The site on ribonuclease P protein component 4 posed a mixed chemical problem. Arginines and lysines lay among nonpolar patches and exposed backbone groups, spread over a helix, several strands and their loops. A nanobody had to cover the nonpolar parts while offering partners to the polar groups it took out of water.

The target sequence: MKRGNQPGSDEIARGRVERLLELAVETYGRDPELAGKYVARARKIAQKHRFSISSKLYCKKCGVPRIPGRTVRVRIKSQTLLYTCLSCNNVKKYSYSSKKTKG

The starting nanobody: EVQLVESGGGLVQPGGSLRLSCTTSTSILNIGPVGWYRQAPGKQRELVASIVYDGDTDYADSMKGRFTISRDNARNTVFLEMNNLTTEDTAVYYCNAPRPGVFEDDEDYWGQGTQVTVSS

Predicted starting complex, target first:
Amino acid sequence: MKRGNQPGSDEIARGRVERLLELAVETYGRDPELAGKYVARARKIAQKHRFSISSKLYCKKCGVPRIPGRTVRVRIKSQTLLYTCLSCNNVKKYSYSSKKTKG
Amino acid sequence: EVQLVESGGGLVQPGGSLRLSCTTSTSILNIGPVGWYRQAPGKQRELVASIVYDGDTDYADSMKGRFTISRDNARNTVFLEMNNLTTEDTAVYYCNAPRPGVFEDDEDYWGQGTQVTVSS
Repeated sequence: MKRGNQPGSDEIARGRVERLLELAVETYGRDPELAGKYVARARKIAQKHRFSISSKLYCKKCGVPRIPGRTVRVRIKSQTLLYTCLSCNNVKKYSYSSKKTKG
Repeated sequence: EVQLVESGGGLVQPGGSLRLSCTTSTSILNIGPVGWYRQAPGKQRELVASIVYDGDTDYADSMKGRFTISRDNARNTVFLEMNNLTTEDTAVYYCNAPRPGVFEDDEDYWGQGTQVTVSS
């Protein structure tokens, strides 16, 4: 049985996604529309390669990158994190707990 | 690379105070909460307090009024001010940023820990 190569297409794709999300944050102030396109591109790459970007990093409704104090407000309420998009007012709730390692 | 670096631990007498610091190398951790946990010898790790970028806090009930979590967003630093310490507060204190990574399957970041010892 053959053994696979350590650097796979998924690892390369993850690197591309990370860079696009960095660019989205860096670009938002001068070009919010382009920042949204970087987020959309990152999501398409993740979808193609079947891995998930943390939903805390962008607004699923309007596509802006989440930047604390600029595009998102975060509150803790009843052990739930509440993220409010300051661009479109969409609210997302997340469990307040550590993520366990998955097999 | 994301790093969480704790400092401020040490030896203190009962009734004393310490201020712990947790500094991150990147602002990406600002999207989620940063929390302090502790683990005493022979016990399970327990939450002490958590704080979000906007300043909202969540404290464990057992820490009422003695501990204060705060943050300096300009320095990417979260603090835990511990007052009126007792020997029961002796533990390793850890800073944690749950799911600070880009991907849903990324694990939480933990610091290496800082020892707090309260003894006569």

Residues are numbered sequentially along each chain, not by an antibody scheme. Every structure was modelled and every verdict on binding is a prediction; nothing was measured.

At the start, the binder's CDR1 lay against target Pro68, Leu81 and Tyr96, its CDR2 followed the target strand from Val74 to Ile76, and its CDR3 reached the helix bearing Arg14 and Glu18. Each variant was built on the best design so far, the template, and was carried forward only if it improved on it.

Against the starting template, Tyr53Leu with Phe103Tyr was predicted to bind worse. The leucine still rested on target Pro68, but the tyrosine kept only Arg14 and Phe51 of the phenylalanine's target partners, losing Val17 and Glu18. Binder Asp105 also lost its salt bridge to target Arg14. The added hydroxyl may have kept the ring from seating against the helix.

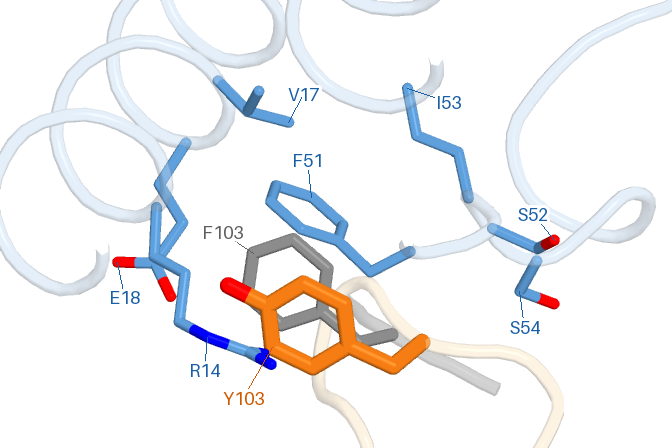
Phe103Tyr near target Arg14, Val17, Glu18 and Phe51, with the old side chain gray, the new one orange and target residues blue. The close-ups each come from a single predicted structure, whose polar contacts are dashed; the text counts only contacts that most of the models share.

The next change was Asp54Ser with Asp58Asn, and the predicted outcome was a steep decline. The serine kept a hydrogen bond to the backbone of target Val74 but could not form the salt bridge to Arg75, while the asparagine only grazed target Ile76. Removing two negative charges beside a basic strand was the likely cost.

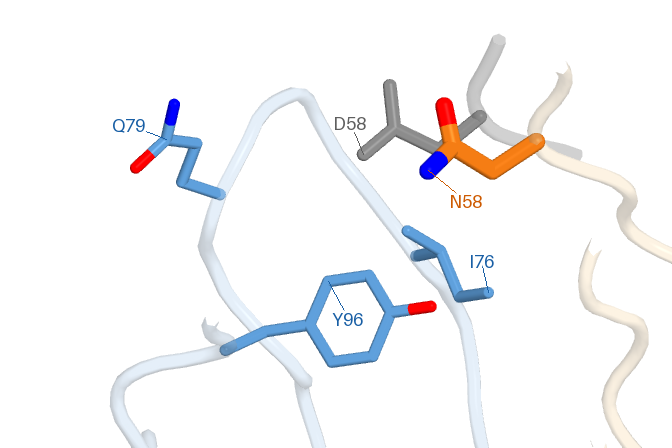
Asp58Asn with target Ile76, Gln79 and Tyr96.

The model suggested that Asp54Glu with Pro98Ile enhanced recognition, and this became the template. The longer glutamate gave up the bridge to target Arg75, but hydrogen-bonded to the backbones of both Gly69 and Val74 and lay against Arg73. The isoleucine packed on target Tyr96, where proline had made no lasting contact. Binder Pro100 and Asp106 engaged target Lys56, although binder Glu104 and Asp105 lost their bonds to target Ser52 and Arg14. Either replacement could have supplied the gain.

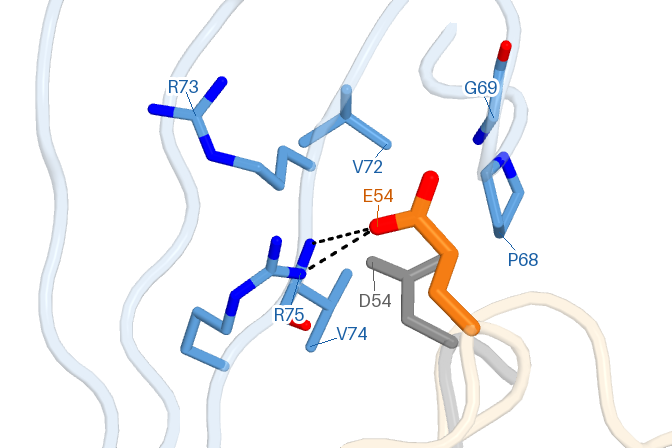
Asp54Glu with target Gly69, Arg73, Val74 and Arg75.

For predicted binding, Asn30Gly with Gly101Asp was harmful. Before and after, binder position 30 only brushed target Pro68, and position 101 only brushed target Ser54 and Leu57. The contacts offered no explanation, though moving glycines can alter a loop's preferred shape.

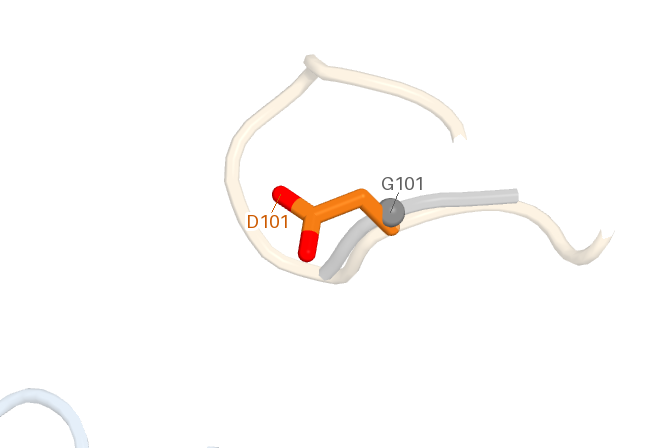
Gly101Asp, with no target residue near enough to draw.

Asp56Leu with Asp106Gln made predicted binding much weaker. The leucine stayed against target Arg75 but lost both the packing and the backbone hydrogen bond at Ile76. The glutamine gave up the salt bridge to target Lys56, and binder Glu54 let go of target Val74. Two acids had again been removed, apparently loosening two separate loops.

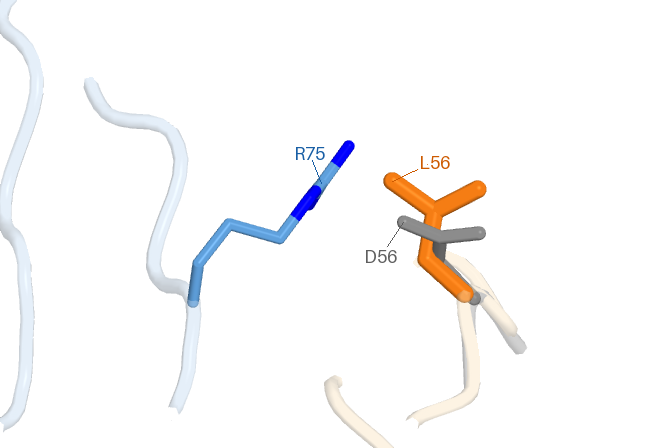
Asp56Leu beside target Arg75, with the old binder laid onto the new pose.

Introducing Val102Tyr and Phe103Glu gave no real shift in predicted binding, so the template stayed. The tyrosine kept the valine's contacts, reached target Leu21 and hydrogen-bonded to Glu22. The glutamate lost target Val17 and Glu18 but formed a salt bridge with Arg14. Gains and losses along the helix may have cancelled.

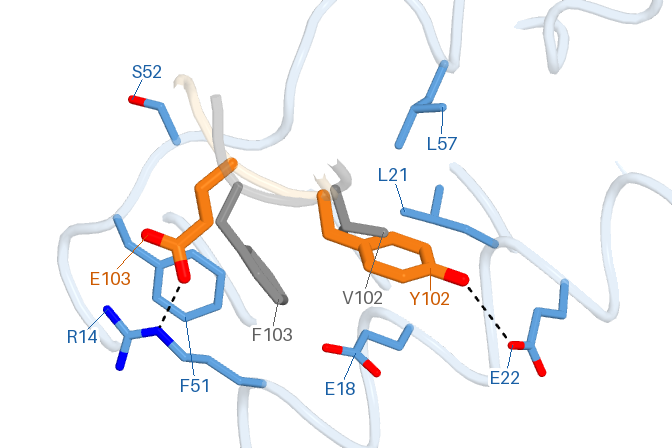
Val102Tyr and Phe103Glu with target Arg14, Glu18, Leu21, Glu22 and Phe51.

Compared with the template, Glu54Lys with Val102Leu was predicted to be far worse. The leucine reproduced the valine's contacts, although binder Phe103 slipped off target Glu18. The lysine held none of the glutamate's contacts and was the likelier cause: it cannot accept hydrogen bonds, and it brought positive charge toward target Arg73 and Arg75.

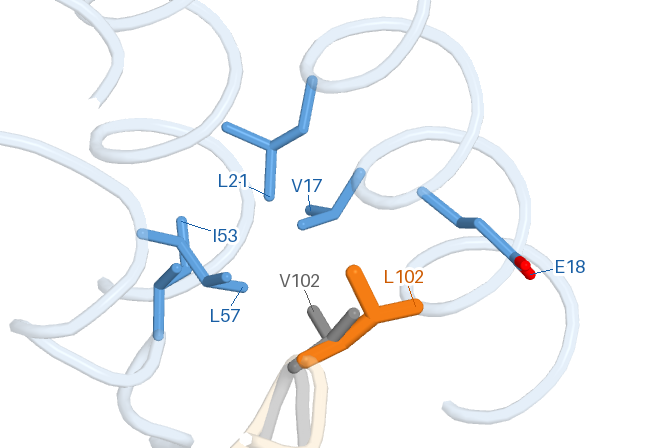
Val102Leu with target Val17, Glu18, Leu21 and Leu57.

Pro33Tyr and Pro100Asp came next, and the computed result was a sharp decline. The tyrosine kept target Tyr96 but traded Leu81 for Ile76. The aspartate gained a salt bridge to target Lys56 and hydrogen bonds to Tyr83 and Tyr96. These richer contacts did not account for the result; losing two rigid prolines, or partly burying a charge, may have outweighed them.

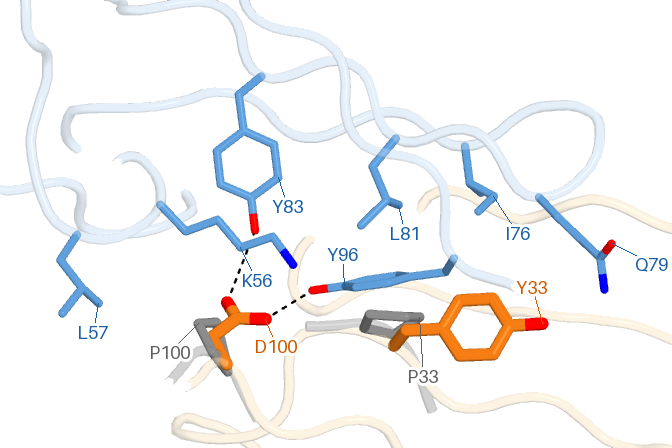
Pro33Tyr and Pro100Asp with target Lys56, Ile76, Leu81, Tyr83 and Tyr96.

According to the model, Asp106Glu with Asp108Gly left recognition about the same, and the pair was set aside. The glutamate preserved the bridge to target Lys56 and added contacts with Tyr96 and the Ser97 backbone. The glycine exchanged packing on target Thr101 for a backbone hydrogen bond to Lys102. Several new contacts lay on the target's tail, which may be too mobile to repay them all.

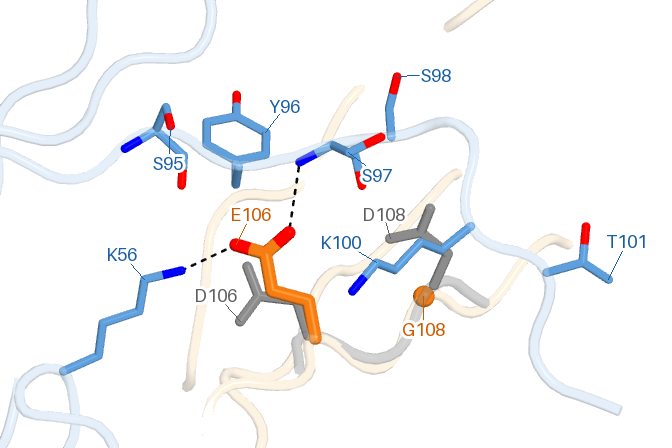
Asp106Glu and Asp108Gly with target Lys56, Tyr96, Ser97 and Thr101.

Val52Ala, Tyr53Met and Glu54Asp together were very harmful to predicted binding. The methionine covered target Pro68 and Gly69, but the alanine lost the packing on Val74 and Ile76, and the aspartate lost both backbone hydrogen bonds. The pose shifted, taking binder Pro33 off target Leu81 and Tyr96. Aspartate had bonded well here in the starting design, so its detachment probably reflected the altered loop.

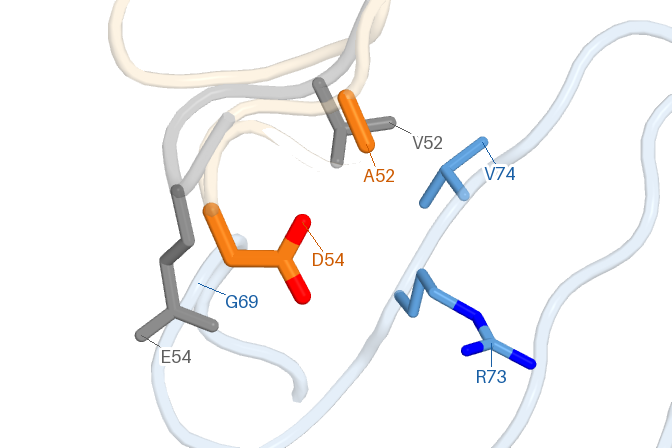
Val52Ala and Glu54Asp with target Gly69, Arg73 and Val74, the old binder laid onto the new pose.

Asn30Phe with Glu104Gly made predicted binding stronger and gave a new template. The phenylalanine grazed target Pro68 just as asparagine had, and the glycine replaced a glutamate that by now scarcely met target Ser52 and Ser54. Only binder Arg45 gained a contact, with target Lys102. This hardly explained the improvement, which may have come from loop conformation.

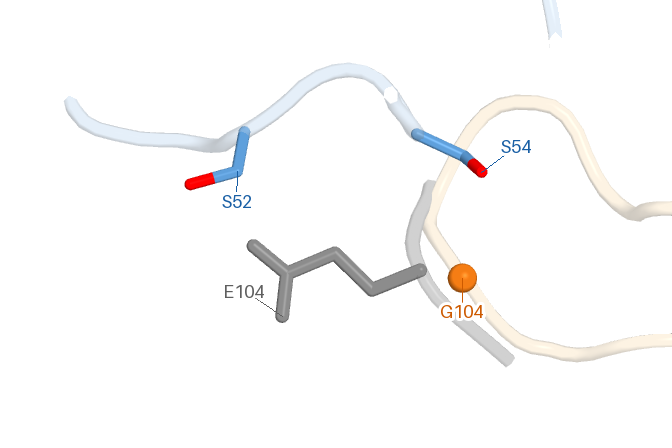
Glu104Gly with target Ser52 and Ser54.

Bringing in Ile31Val and Pro33Ile produced no appreciable shift in predicted binding, and neither was kept. The new isoleucine sat on target Leu81 and Tyr96 as proline had. The valine lost everything binder Ile31 had made with target Arg66, Pro68 and Tyr83, so those contacts were either dispensable or compensated.

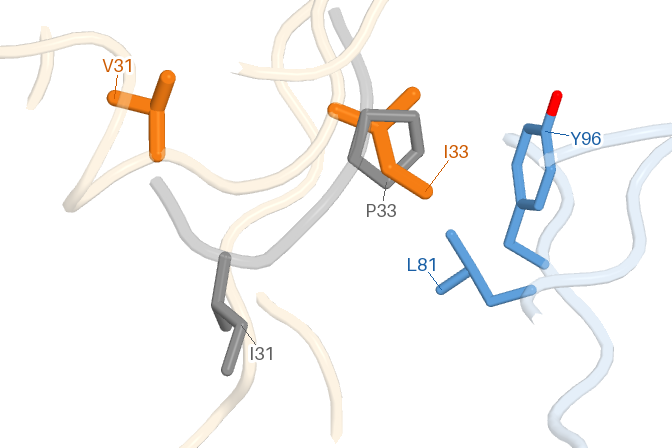
Ile31Val and Pro33Ile with target Leu81 and Tyr96, the old binder laid onto the new pose.

Set against the template, Ile28Leu, Asp105Gly and Asp108Asn were predicted to bind better, and all three were carried forward. Binder positions 28 and 105 had no stable contact before or after. The asparagine exchanged a hydrogen bond to target Ser98 for two to the backbone of Ser97 and Lys99, which suits an amide that both donates and accepts. Binder Leu29 and Tyr37 picked up target Pro68 and Gln79, while binder Ser50 lost its bond to target Tyr96. The asparagine was a plausible contributor, though untested alone.

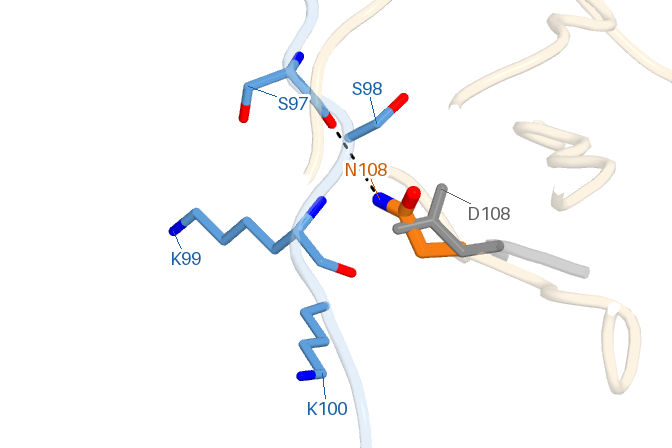
Asp108Asn with target Ser97, Ser98, Lys99 and Lys100.

The binder then received Ser50Val and Asn96Ser, and the predicted outcome was a decline. The valine packed on target Ile76, which serine had only skimmed, but the shorter side chain at 96 lost the hydrogen bond to target Ser98. Binder Tyr37 and Pro100 also released target Gln79 and Leu57. The added packing apparently could not cover these losses.

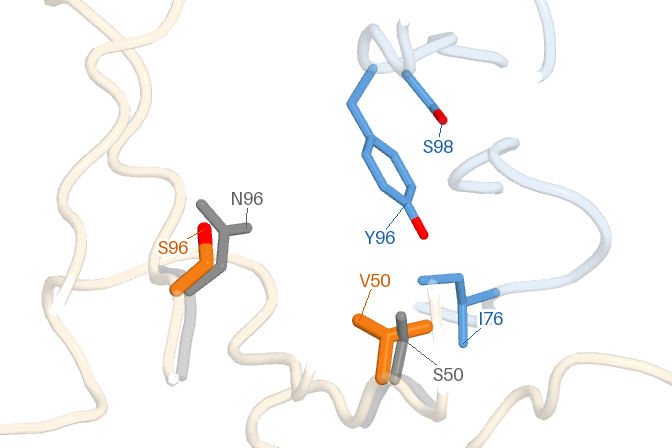
Ser50Val and Asn96Ser with target Ile76, Tyr96 and Ser98.

The model indicated that Tyr53His, Val102Ile and Gly104Asn hindered recognition. Histidine and isoleucine kept their predecessors' contacts, and the asparagine added a hydrogen bond to target Ser52. The losses fell on their neighbours: binder Glu54, Pro100 and Phe103 left target Pro68, Leu57 and Glu18, respectively, suggesting that both loops sat less snugly.

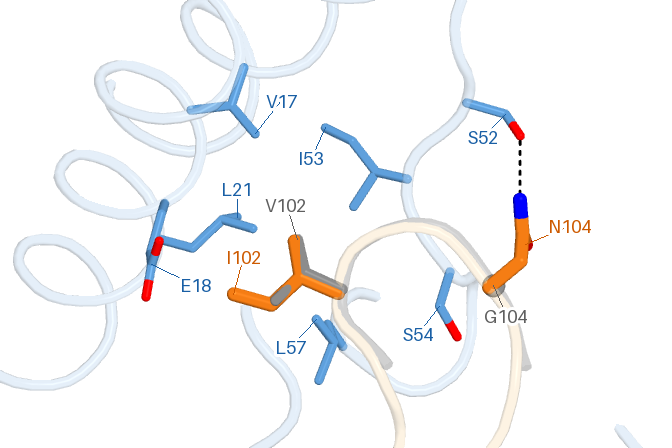
Val102Ile and Gly104Asn with target Glu18, Ser52, Ser54 and Leu57.

For predicted binding, Asp56Gly with Asp58Val was severely harmful. The glycine lost the packing on target Arg75 and the backbone hydrogen bond at Ile76. The valine still lay on target Ile76 and Lys77 but lost the bond to the Ser78 backbone. This stretch seemed to need polar, acidic partners as well as cover.

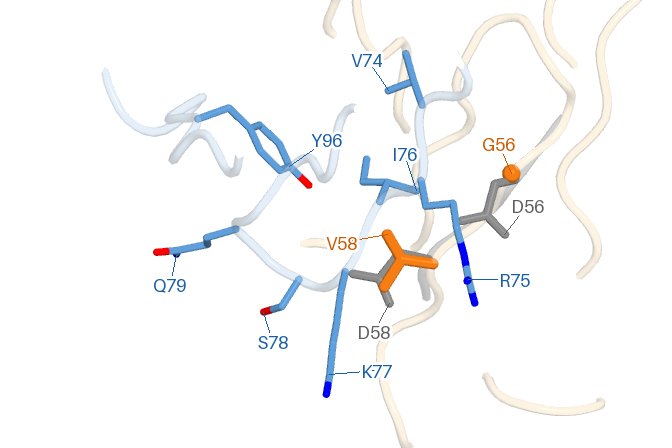
Asp56Gly and Asp58Val with target Arg75, Ile76, Lys77 and Ser78.

Tyr53Val with Asp56Trp made computed binding weaker. The valine stayed on target Pro68, although binder Leu29 left it, and the tryptophan kept all the aspartate's contacts with target Arg75 and Ile76. Keeping them may explain why the fall was milder than in the variants with leucine or glycine at 56. The lost charge or the smaller side chain at 53 could explain the remainder.

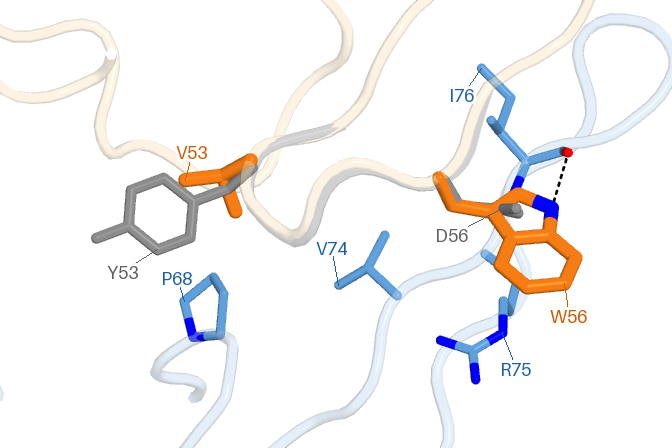
Tyr53Val and Asp56Trp with target Pro68, Arg75 and Ile76.

Introducing Leu29Phe and Phe103Val gave a decline in predicted binding. The new phenylalanine only skirted target Pro68, on which leucine had packed. The valine kept target Arg14 and Phe51 but missed Val17 and Glu18, as tyrosine and glutamate had, suggesting that phenylalanine filled this patch most completely.

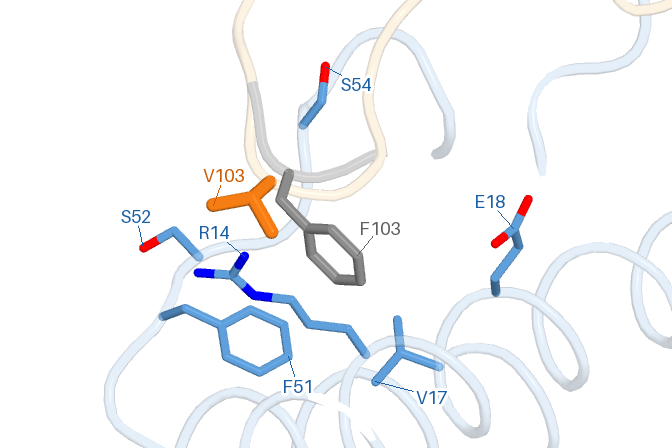
Phe103Val with target Arg14, Val17, Glu18 and Phe51.

Relative to the template, Tyr53Asp, Thr57Val and Val102Ile were predicted to be far worse. The isoleucine added target Leu21, and the valine lost only a glancing contact with target Ile76. The aspartate moved from target Pro68 to Gly69, and the pose shifted, with binder Leu29, Pro33 and Tyr37 losing target Pro68, Leu81 and Gln79. A carboxylate makes a poor cover for a proline ring, which may have triggered the movement.

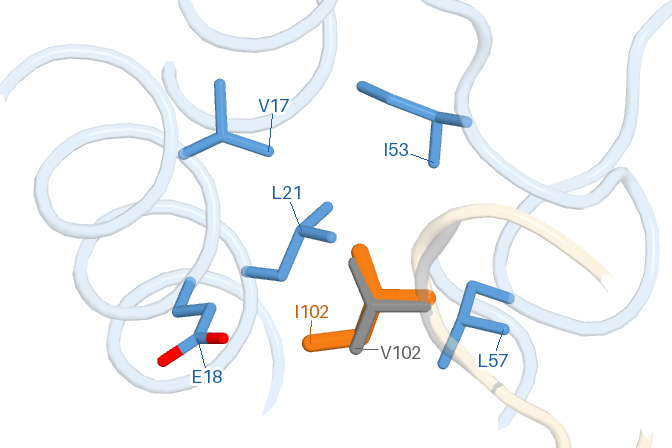
Val102Ile with target Val17, Glu18, Leu21 and Leu57.

The best design overall therefore carried Ile28Leu, Asn30Phe, Asp54Glu, Pro98Ile, Glu104Gly, Asp105Gly and Asp108Asn. It was predicted to bind far better than the start, through a confidently modelled interface.

Its sequence: EVQLVESGGGLVQPGGSLRLSCTTSTSLLFIGPVGWYRQAPGKQRELVASIVYEGDTDYADSMKGRFTISRDNARNTVFLEMNNLTTEDTAVYYCNAIRPGVFGGDENYWGQGTQVTVSS

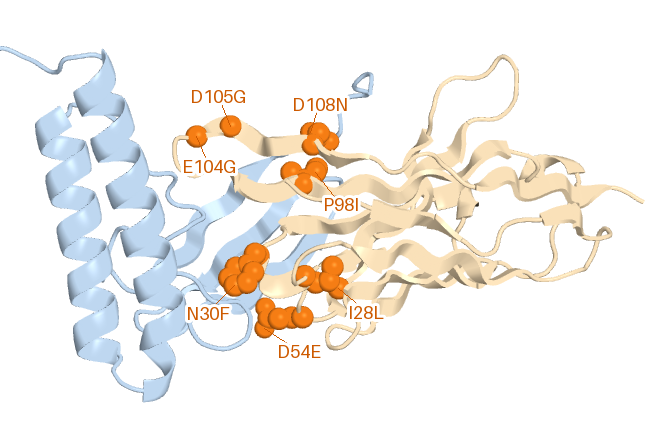
The final complex, with the target pale blue, the binder pale orange and side chains that differ from the start as orange spheres.

Because replacements always came in groups, the preferences at single positions remained inferences. The predictions favored an acidic CDR2 along the target's basic strand, with binder Glu54, Asp56 and Asp58 bonding to the backbone at target Gly69, Val74, Ile76 and Ser78. They also favored an acid at binder 106 facing target Lys56, and amides at binder 96 and 108 for target Ser97 to Lys99. Negative charge was not needed everywhere, since the acids at binder 104, 105 and 108 were all shed in improving variants.

Among the nonpolar contacts, the predictions favored binder Leu29 and Tyr53 on target Pro68, binder Val52 on target Val74 and Ile76, and binder Pro33 and Ile98 around target Tyr96. At the helix they favored binder Val102 and Phe103, with a tyrosine and glutamate pair doing about as well. They argued against neutralizing the CDR2 acids, placing a positive charge at binder 54, shrinking Val52, trading away Tyr53, or replacing Pro33 and Pro100 together with tyrosine and aspartate.